# Designing a minibinder against an archaeal DNA-binding protein

The target was a double-stranded DNA-binding domain protein from Candidatus Micrarchaeota, possibly a single domain of it.

Target sequence: MSEEEELEQIKKKKLEAKKANEQLKATLRVALEEGAYNRIMNVAVANEELYLTAAKNVLVYYKRTGRKMNEVDLLSLLRAIKEQTETKTTITFHKK

Starting minibinder: SSLSASTMALALPILQQAAIREIRNGASKEKADEYLELSKSVAAQILEKGTKSQRKEARKLVRDFKKEVKKLKKENKFNKNN

Predicted structure:
């Protein structure tokens, strides 16, 4: 594979990731009330791992219930994820 | 990545349901077209990068969705003339 082909492949992968992120944002706009959407977009800037985990849980909630999550429910979800992540990290480190 | 494909597998039916809802309402043709294009793009990613099980489900969802949209367009054509 030539150097030009490697660069083109890297650019293509970057564009695909950007497109996937925009598609996720559009889906979250369907699944979230406006205040919750603004909140999770702020999370996306500050903490990508928390964002992606929260986003997946939001979509599961919407698929299961047909209801948009509001900001209060999203904040409760974010707290729960943080507690689970901190507990998992502590438990995994000490037990393994 | 597999995590991205998993998230897109959750997104696909949500976007399809939103598109169907907009088509049934008739008031937001532009919004329905937006969701139709988004669902096609999401399905393509699942078909390219998903697991065998995810790709199989995505193919079923796409087939069922196309059939439902075609049906709704025929119904709207008759209703527009009234």
């Amino acid at each position: 594979m030539s150097e030009e082909e490697e660069l083109e492949q890297i650019k293509k992968k970057k564009l695909e990731a950007k497109k996937a992120n925009e598609q996720l944002k559009a889906t979250l706009r369907v699944a979230l009330e406006e205040g919750a959407y603004n909140r999770i977009m702020n999370v996306a800037v500050a903490n990508e791992e928390l964002y992606l985990t929260a986003a997946k849980n939001v979509l599961v909630y919407y698929k299961r219930t047909g209801r948009k999550m509001n900001e209060v429910d999203l904040l409760s979800l974010l707290r729960a994820i943080k507690e689970q992540t901190e507990t998992k990290t502590t438990i995994t480190f000490h037990k393994k | 990545s597999s995590l991205s494909a998993s998230t897109m597998a959750l997104a696909l039916p949500i976007l399809q349901q939103a598109a169907i809802r907009e088509i049934r309402n008739g008031a937001s043709k532009e919004k329905a077209d937006e969701y139709l294009e988004l669902s096609k793009s999401v399905a393509a990613q699942i078909l390219e990068k998903g697991t065998k099980s995810q790709r199989k489900e995505a193919r079923k969802l796409v087939r069922d969705f196309k059939k439902e949209v075609k049906k709704l367009k025929k119904e709207n054509k008759f209703n527009k003339n009234n």

All structures and outcomes here were predicted by computation, and none was measured.

## The two helices facing the target

The first design, A11N+Y35L, ranked far worse than the starting binder. Ala11, in the binder's first helix, had rested against the target's Thr27, while Tyr35, in the second helix, had met the target's Val30. The variant could not be placed reliably, so it had no new contacts to read. A polar amide in a nonpolar contact and the loss of an aromatic ring were both plausible costs, but the paired swaps could not be judged separately.

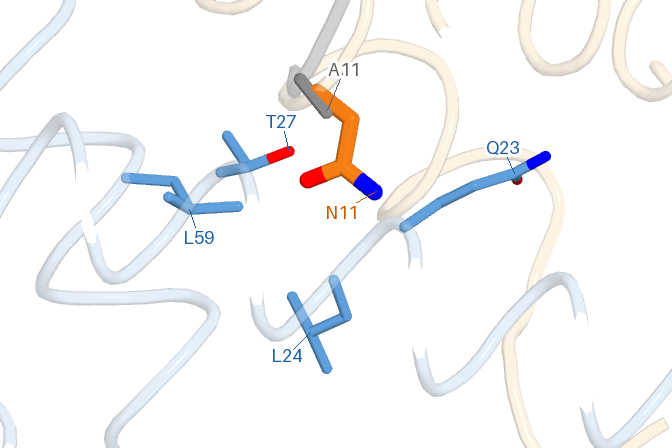
The A11N swap near target Gln23, Leu24, Thr27 and Leu59, with the old side chain in gray, the new one in orange and the target's residues in blue. Here and below, any dashes link polar atoms that lie close in one sampled model; a bond that most other predictions lack is treated as absent in the text.

A11L+S41W also brought a large predicted loss. It enlarged the alanine beside the target's Thr27 and removed a second-helix serine that had hydrogen-bonded to the target's Lys19 and Gln23. Again, no dependable complex emerged. Tryptophan may have been too bulky for the serine's place, although the leucine could also have contributed.

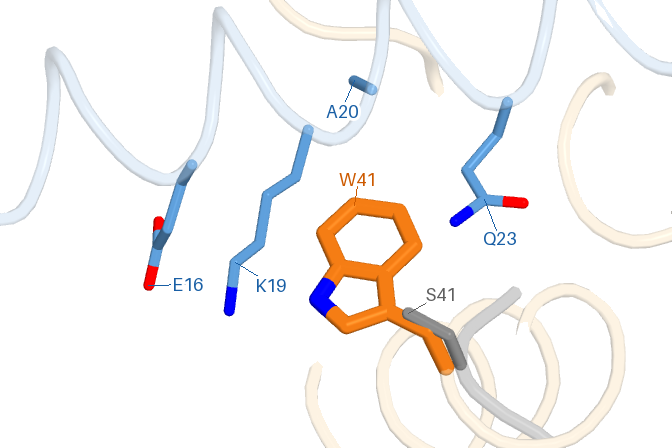
The S41W swap with target Glu16, Lys19, Ala20 and Gln23.

## The second helix and the target's polar residues

E48R was predicted to be neutral. Glu48 of the binder had lain near the target's Glu16, an encounter of like charges, and arginine turned this into a salt bridge. Exposed charges are well screened by water, which may be why the seemingly better pairing earned nothing. The starting binder remained the incumbent, the best design so far.

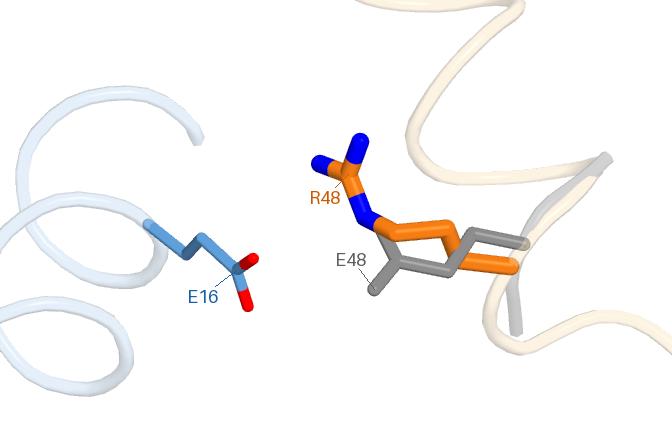
The E48R swap beside target Glu16.

With S2V+S41G, the modelled interface improved, and this design became the incumbent. Position 2, in the binder's N-terminal loop, had no consistent target contact as either serine or valine. Gly41 gave up the serine's hydrogen bonds and only grazed the target's Gln23, and the binder's Gln45 also lost its hydrogen bond to that residue. The contacts did not explain the gain, and neither swap could take sole credit.

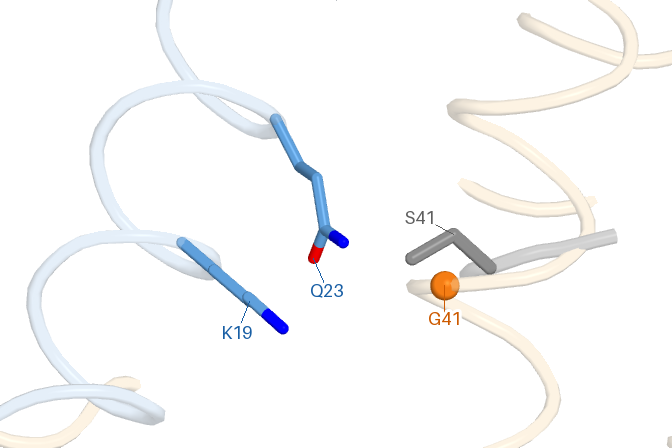
The S41G swap with target Lys19 and Gln23.

E37S left the ranking essentially unchanged and was not kept. Neither glutamate nor serine at this second-helix position engaged the target steadily, so the charge there appeared to matter little.

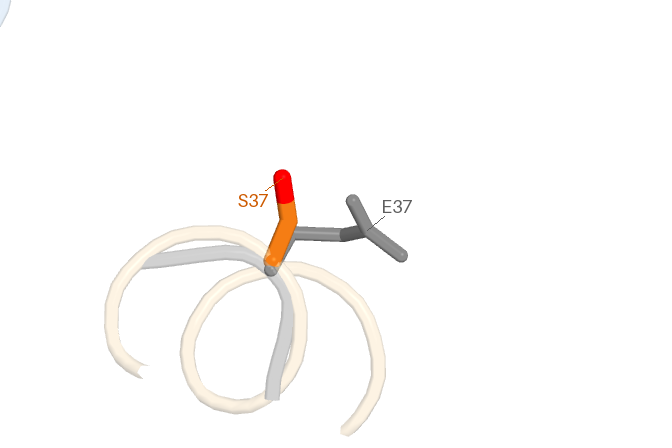
The E37S swap, with no target residue close enough to be drawn.

## Nonpolar contacts and the surroundings of target Gln23

I14K+V42I was expected to be a much weaker binder than the incumbent. Ile14, in the first helix, had nestled among the target's Thr27, Val30, Leu59 and Tyr62, while Val42, in the second, had leaned on the target's Gln23. The variant had no trustworthy placement. Burying a lysine's charge in a largely nonpolar patch seemed a likelier cause than adding one carbon to valine, but neither swap was tested alone.

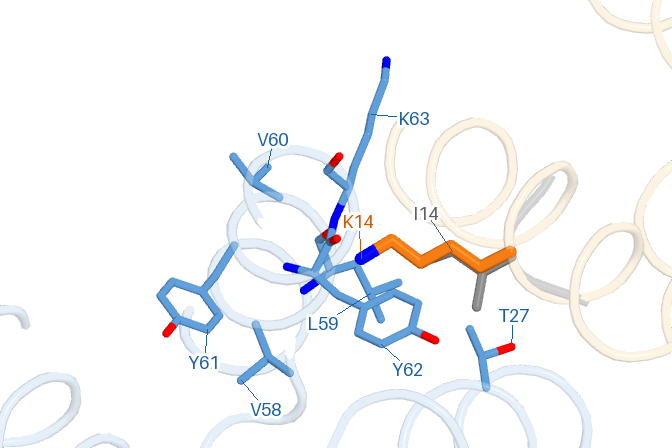
The I14K swap, with the variant laid onto the earlier design's pose, near target Thr27, Leu59, Tyr62 and their neighbours.

G41E ranked worse, and glycine stayed. Where Gly41 had hardly reached the target's Gln23, glutamate formed a hydrogen bond with it. The bond evidently did not repay the cost of the side chain, perhaps because a longer, charged group had to be accommodated and partly stripped of water.

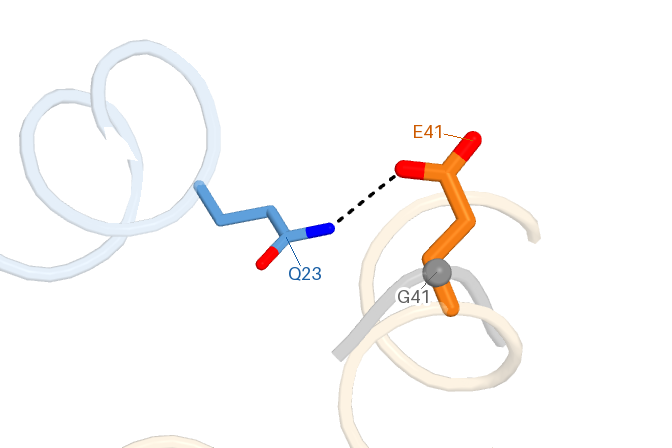
The G41E swap beside target Gln23.

A11I gave a predicted gain and became the incumbent. Ala11 had reached only the target's Thr27, whereas isoleucine also met Leu24 and Leu59. On the second helix, the binder's Leu38 gained a contact with the target's Glu22. The branched hydrocarbon probably filled nonpolar space that alanine had left empty. This also suggested that extra size at position 11 was not in itself the trouble with A11L+S41W, although leucine and isoleucine differ in shape.

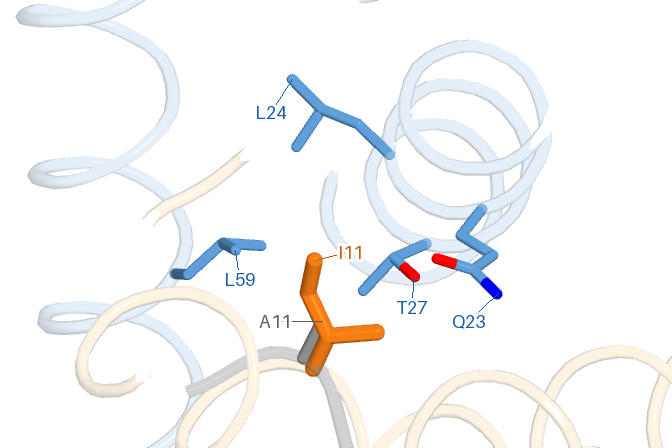
The A11I swap among target Gln23, Leu24, Thr27 and Leu59.

The modelled interface deteriorated sharply with E34S+G41L. Second-helix position 34 had no lasting target contact before or after. Leu41, despite its bulk, did no more than brush the target's Gln23, and the binder's Leu38 lost its contact with the target's Glu22. A share for E34S could not be excluded, but tryptophan, glutamate and leucine at position 41 had now all appeared in poorer designs, consistent with a preference for a small residue.

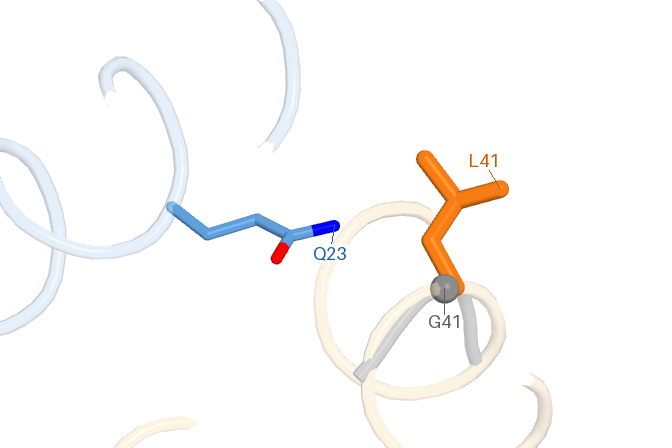
The G41L swap beside target Gln23.

## The first helix and its flanks

L10F was predicted to be strongly deleterious. The binder's Leu10 had fitted against the target's Lys56, Leu59 and Val60. Phenylalanine kept Leu59 and Val60 but lost Lys56, and the binder shifted. Its Ile14 gained the target's Lys63, and its Gln17 and Ala18 met the target's Tyr62. In exchange, binder Ser6 lost its hydrogen bond to target Lys56, Ile11 parted from target Leu59, and Ile14 from target Thr27. The rigid ring apparently displaced the helix, and the new contacts did not make up for the old fit.

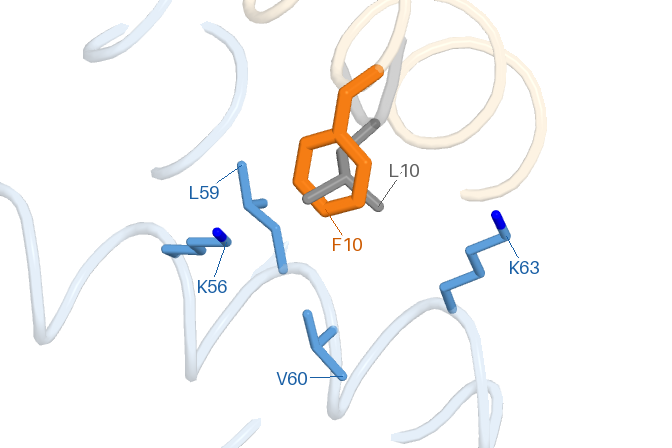
The L10F swap with target Lys56, Leu59, Val60 and Lys63.

K31I made no appreciable difference to the ranking and was set aside. Neither side chain at this second-helix position held a contact with the target. The binder's Leu10 lost the target's Val60 and its Ile14 lost the target's Leu59, a reminder that individual modelled contacts could vanish without changing the outcome.

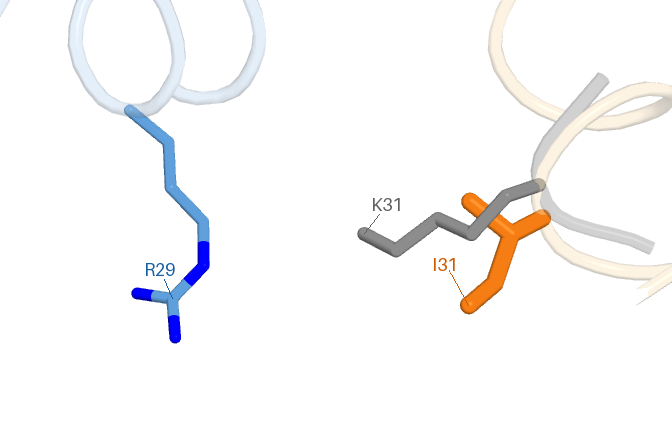
The K31I swap near target Arg29.

I11N ranked far below the incumbent. Asparagine kept the contact with the target's Thr27 but gave up Leu24 and Leu59. The damage spread along the first helix: Ser6 and Leu10 both lost the target's Lys56, and Ile14 lost its Leu59. An amide needs hydrogen-bond partners, which leucine side chains cannot supply. This single swap supported a need for nonpolar character at position 11 and made asparagine a credible contributor to the loss with A11N+Y35L.

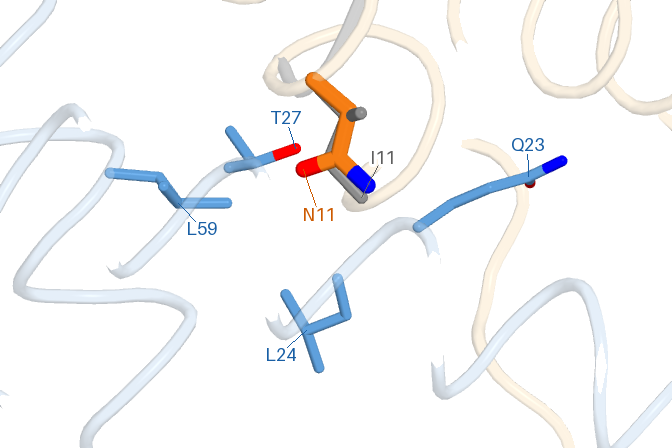
The I11N swap among target Gln23, Leu24, Thr27 and Leu59.

M8Y was predicted to be beneficial and took over as the incumbent. Met8, in the first helix, had made no regular contact, while tyrosine lightly touched the target's Ala20 and Gln23. The ring may have covered a little more surface at the edge of the interface, but such faint contacts offered only a partial explanation.

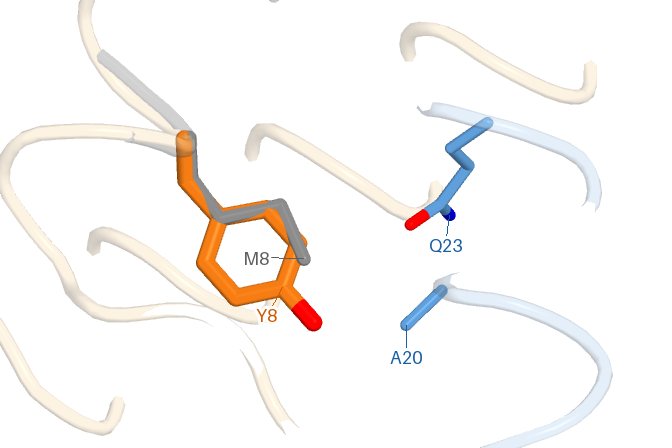
The M8Y swap near target Ala20 and Gln23.

## The N-terminal loop and the first helix

V2Q ranked about level with the incumbent, so valine was retained. By this stage Val2 lay against the target's Glu16. Glutamine did not maintain that contact, and the salt bridge from the binder's Lys49 to Glu16 disappeared too. As with E48R, interactions with this glutamate seemed to carry little weight.

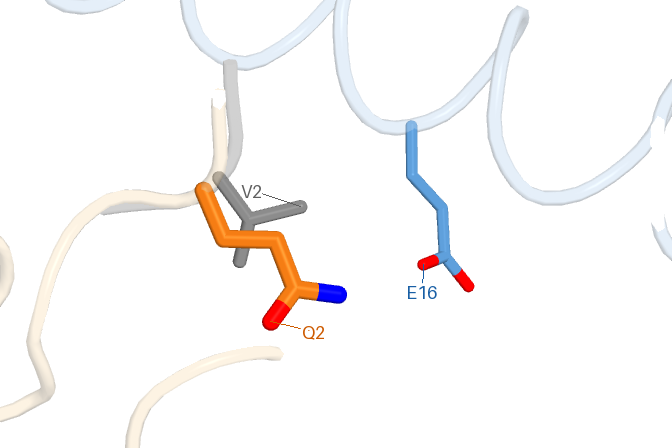
The V2Q swap beside target Glu16.

S6W produced neither a predicted gain nor a loss and was not adopted. Ser6, near the start of the first helix, had hydrogen-bonded to the target's Lys56, whereas tryptophan lay against the target's Val60. The nonpolar contact may have compensated for the polar one, and the site apparently had room for a large ring.

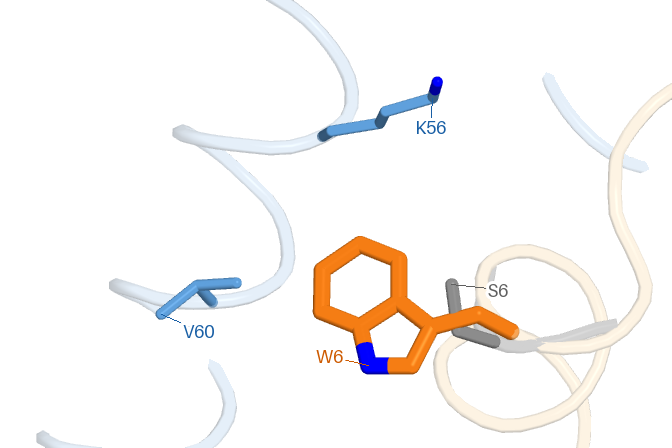
The S6W swap with target Lys56 and Val60.

For L15K, the prediction was a large loss, and the incumbent stood. Leu15, in the first helix, had covered the target's Ala26 and Thr27, but lysine only skimmed Gln23 and Thr27. The binder's Ala18 gained the target's Val30, while Tyr35 lost it. Binder Val2 also left target Glu16, and Ile11 left target Leu59. A flexible, charged side chain was probably a poor substitute for leucine on this surface, and the surrounding fit seemed to loosen with it.

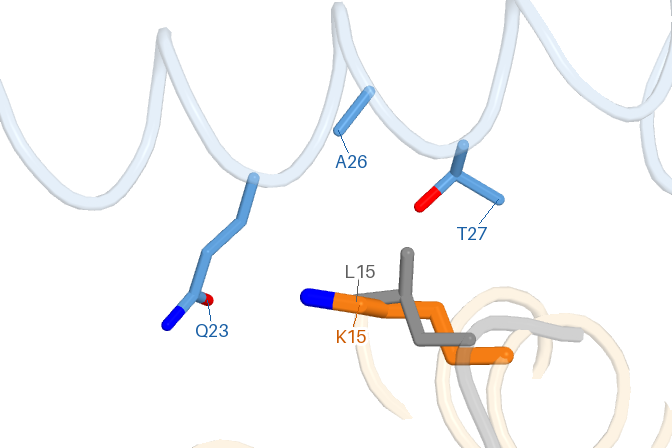
The L15K swap with target Gln23, Ala26 and Thr27.

## The whole interface

The best design overall carried S2V+M8Y+A11I+S41G. It ranked far better than the starting binder, and its interface was predicted with confidence.

Final minibinder: SVLSASTYALILPILQQAAIREIRNGASKEKADEYLELSKGVAAQILEKGTKSQRKEARKLVRDFKKEVKKLKKENKFNKNN

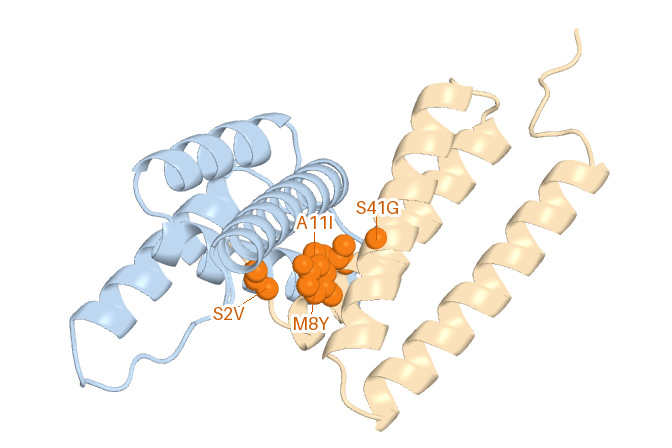
The final complex, with the target in pale blue, the binder in pale orange and the side chains that differ from the start as orange spheres.

The predictions favored a nonpolar face on the binder's first helix, formed by Leu10, Ile11, Ile14 and Leu15 and set against the target's Leu24, Ala26, Thr27, Val30, Lys56, Leu59, Val60 and Tyr62. Shape mattered along with chemistry: leucine was preferred to phenylalanine at position 10, and isoleucine to alanine or asparagine at 11. Leucine was preferred to lysine at 15, and a nonpolar residue probably suited 14, though that evidence came from a paired swap. Tyrosine was favored over methionine at position 8, on the edge.

On the binder's second helix, Tyr35, Leu38 and Val42 supplied contacts with the target's Val30, Glu22 and Gln23, but their individual value was not established. The predictions leaned toward a very small residue at 41 and tolerated the swaps tried at binder positions 2, 6, 31, 37 and 48. They argued against polar or charged groups in the nonpolar face, a phenyl ring at 10 and bulk at 41, and they did not reward an added hydrogen bond to the target's Gln23 or an added salt bridge to its Glu16.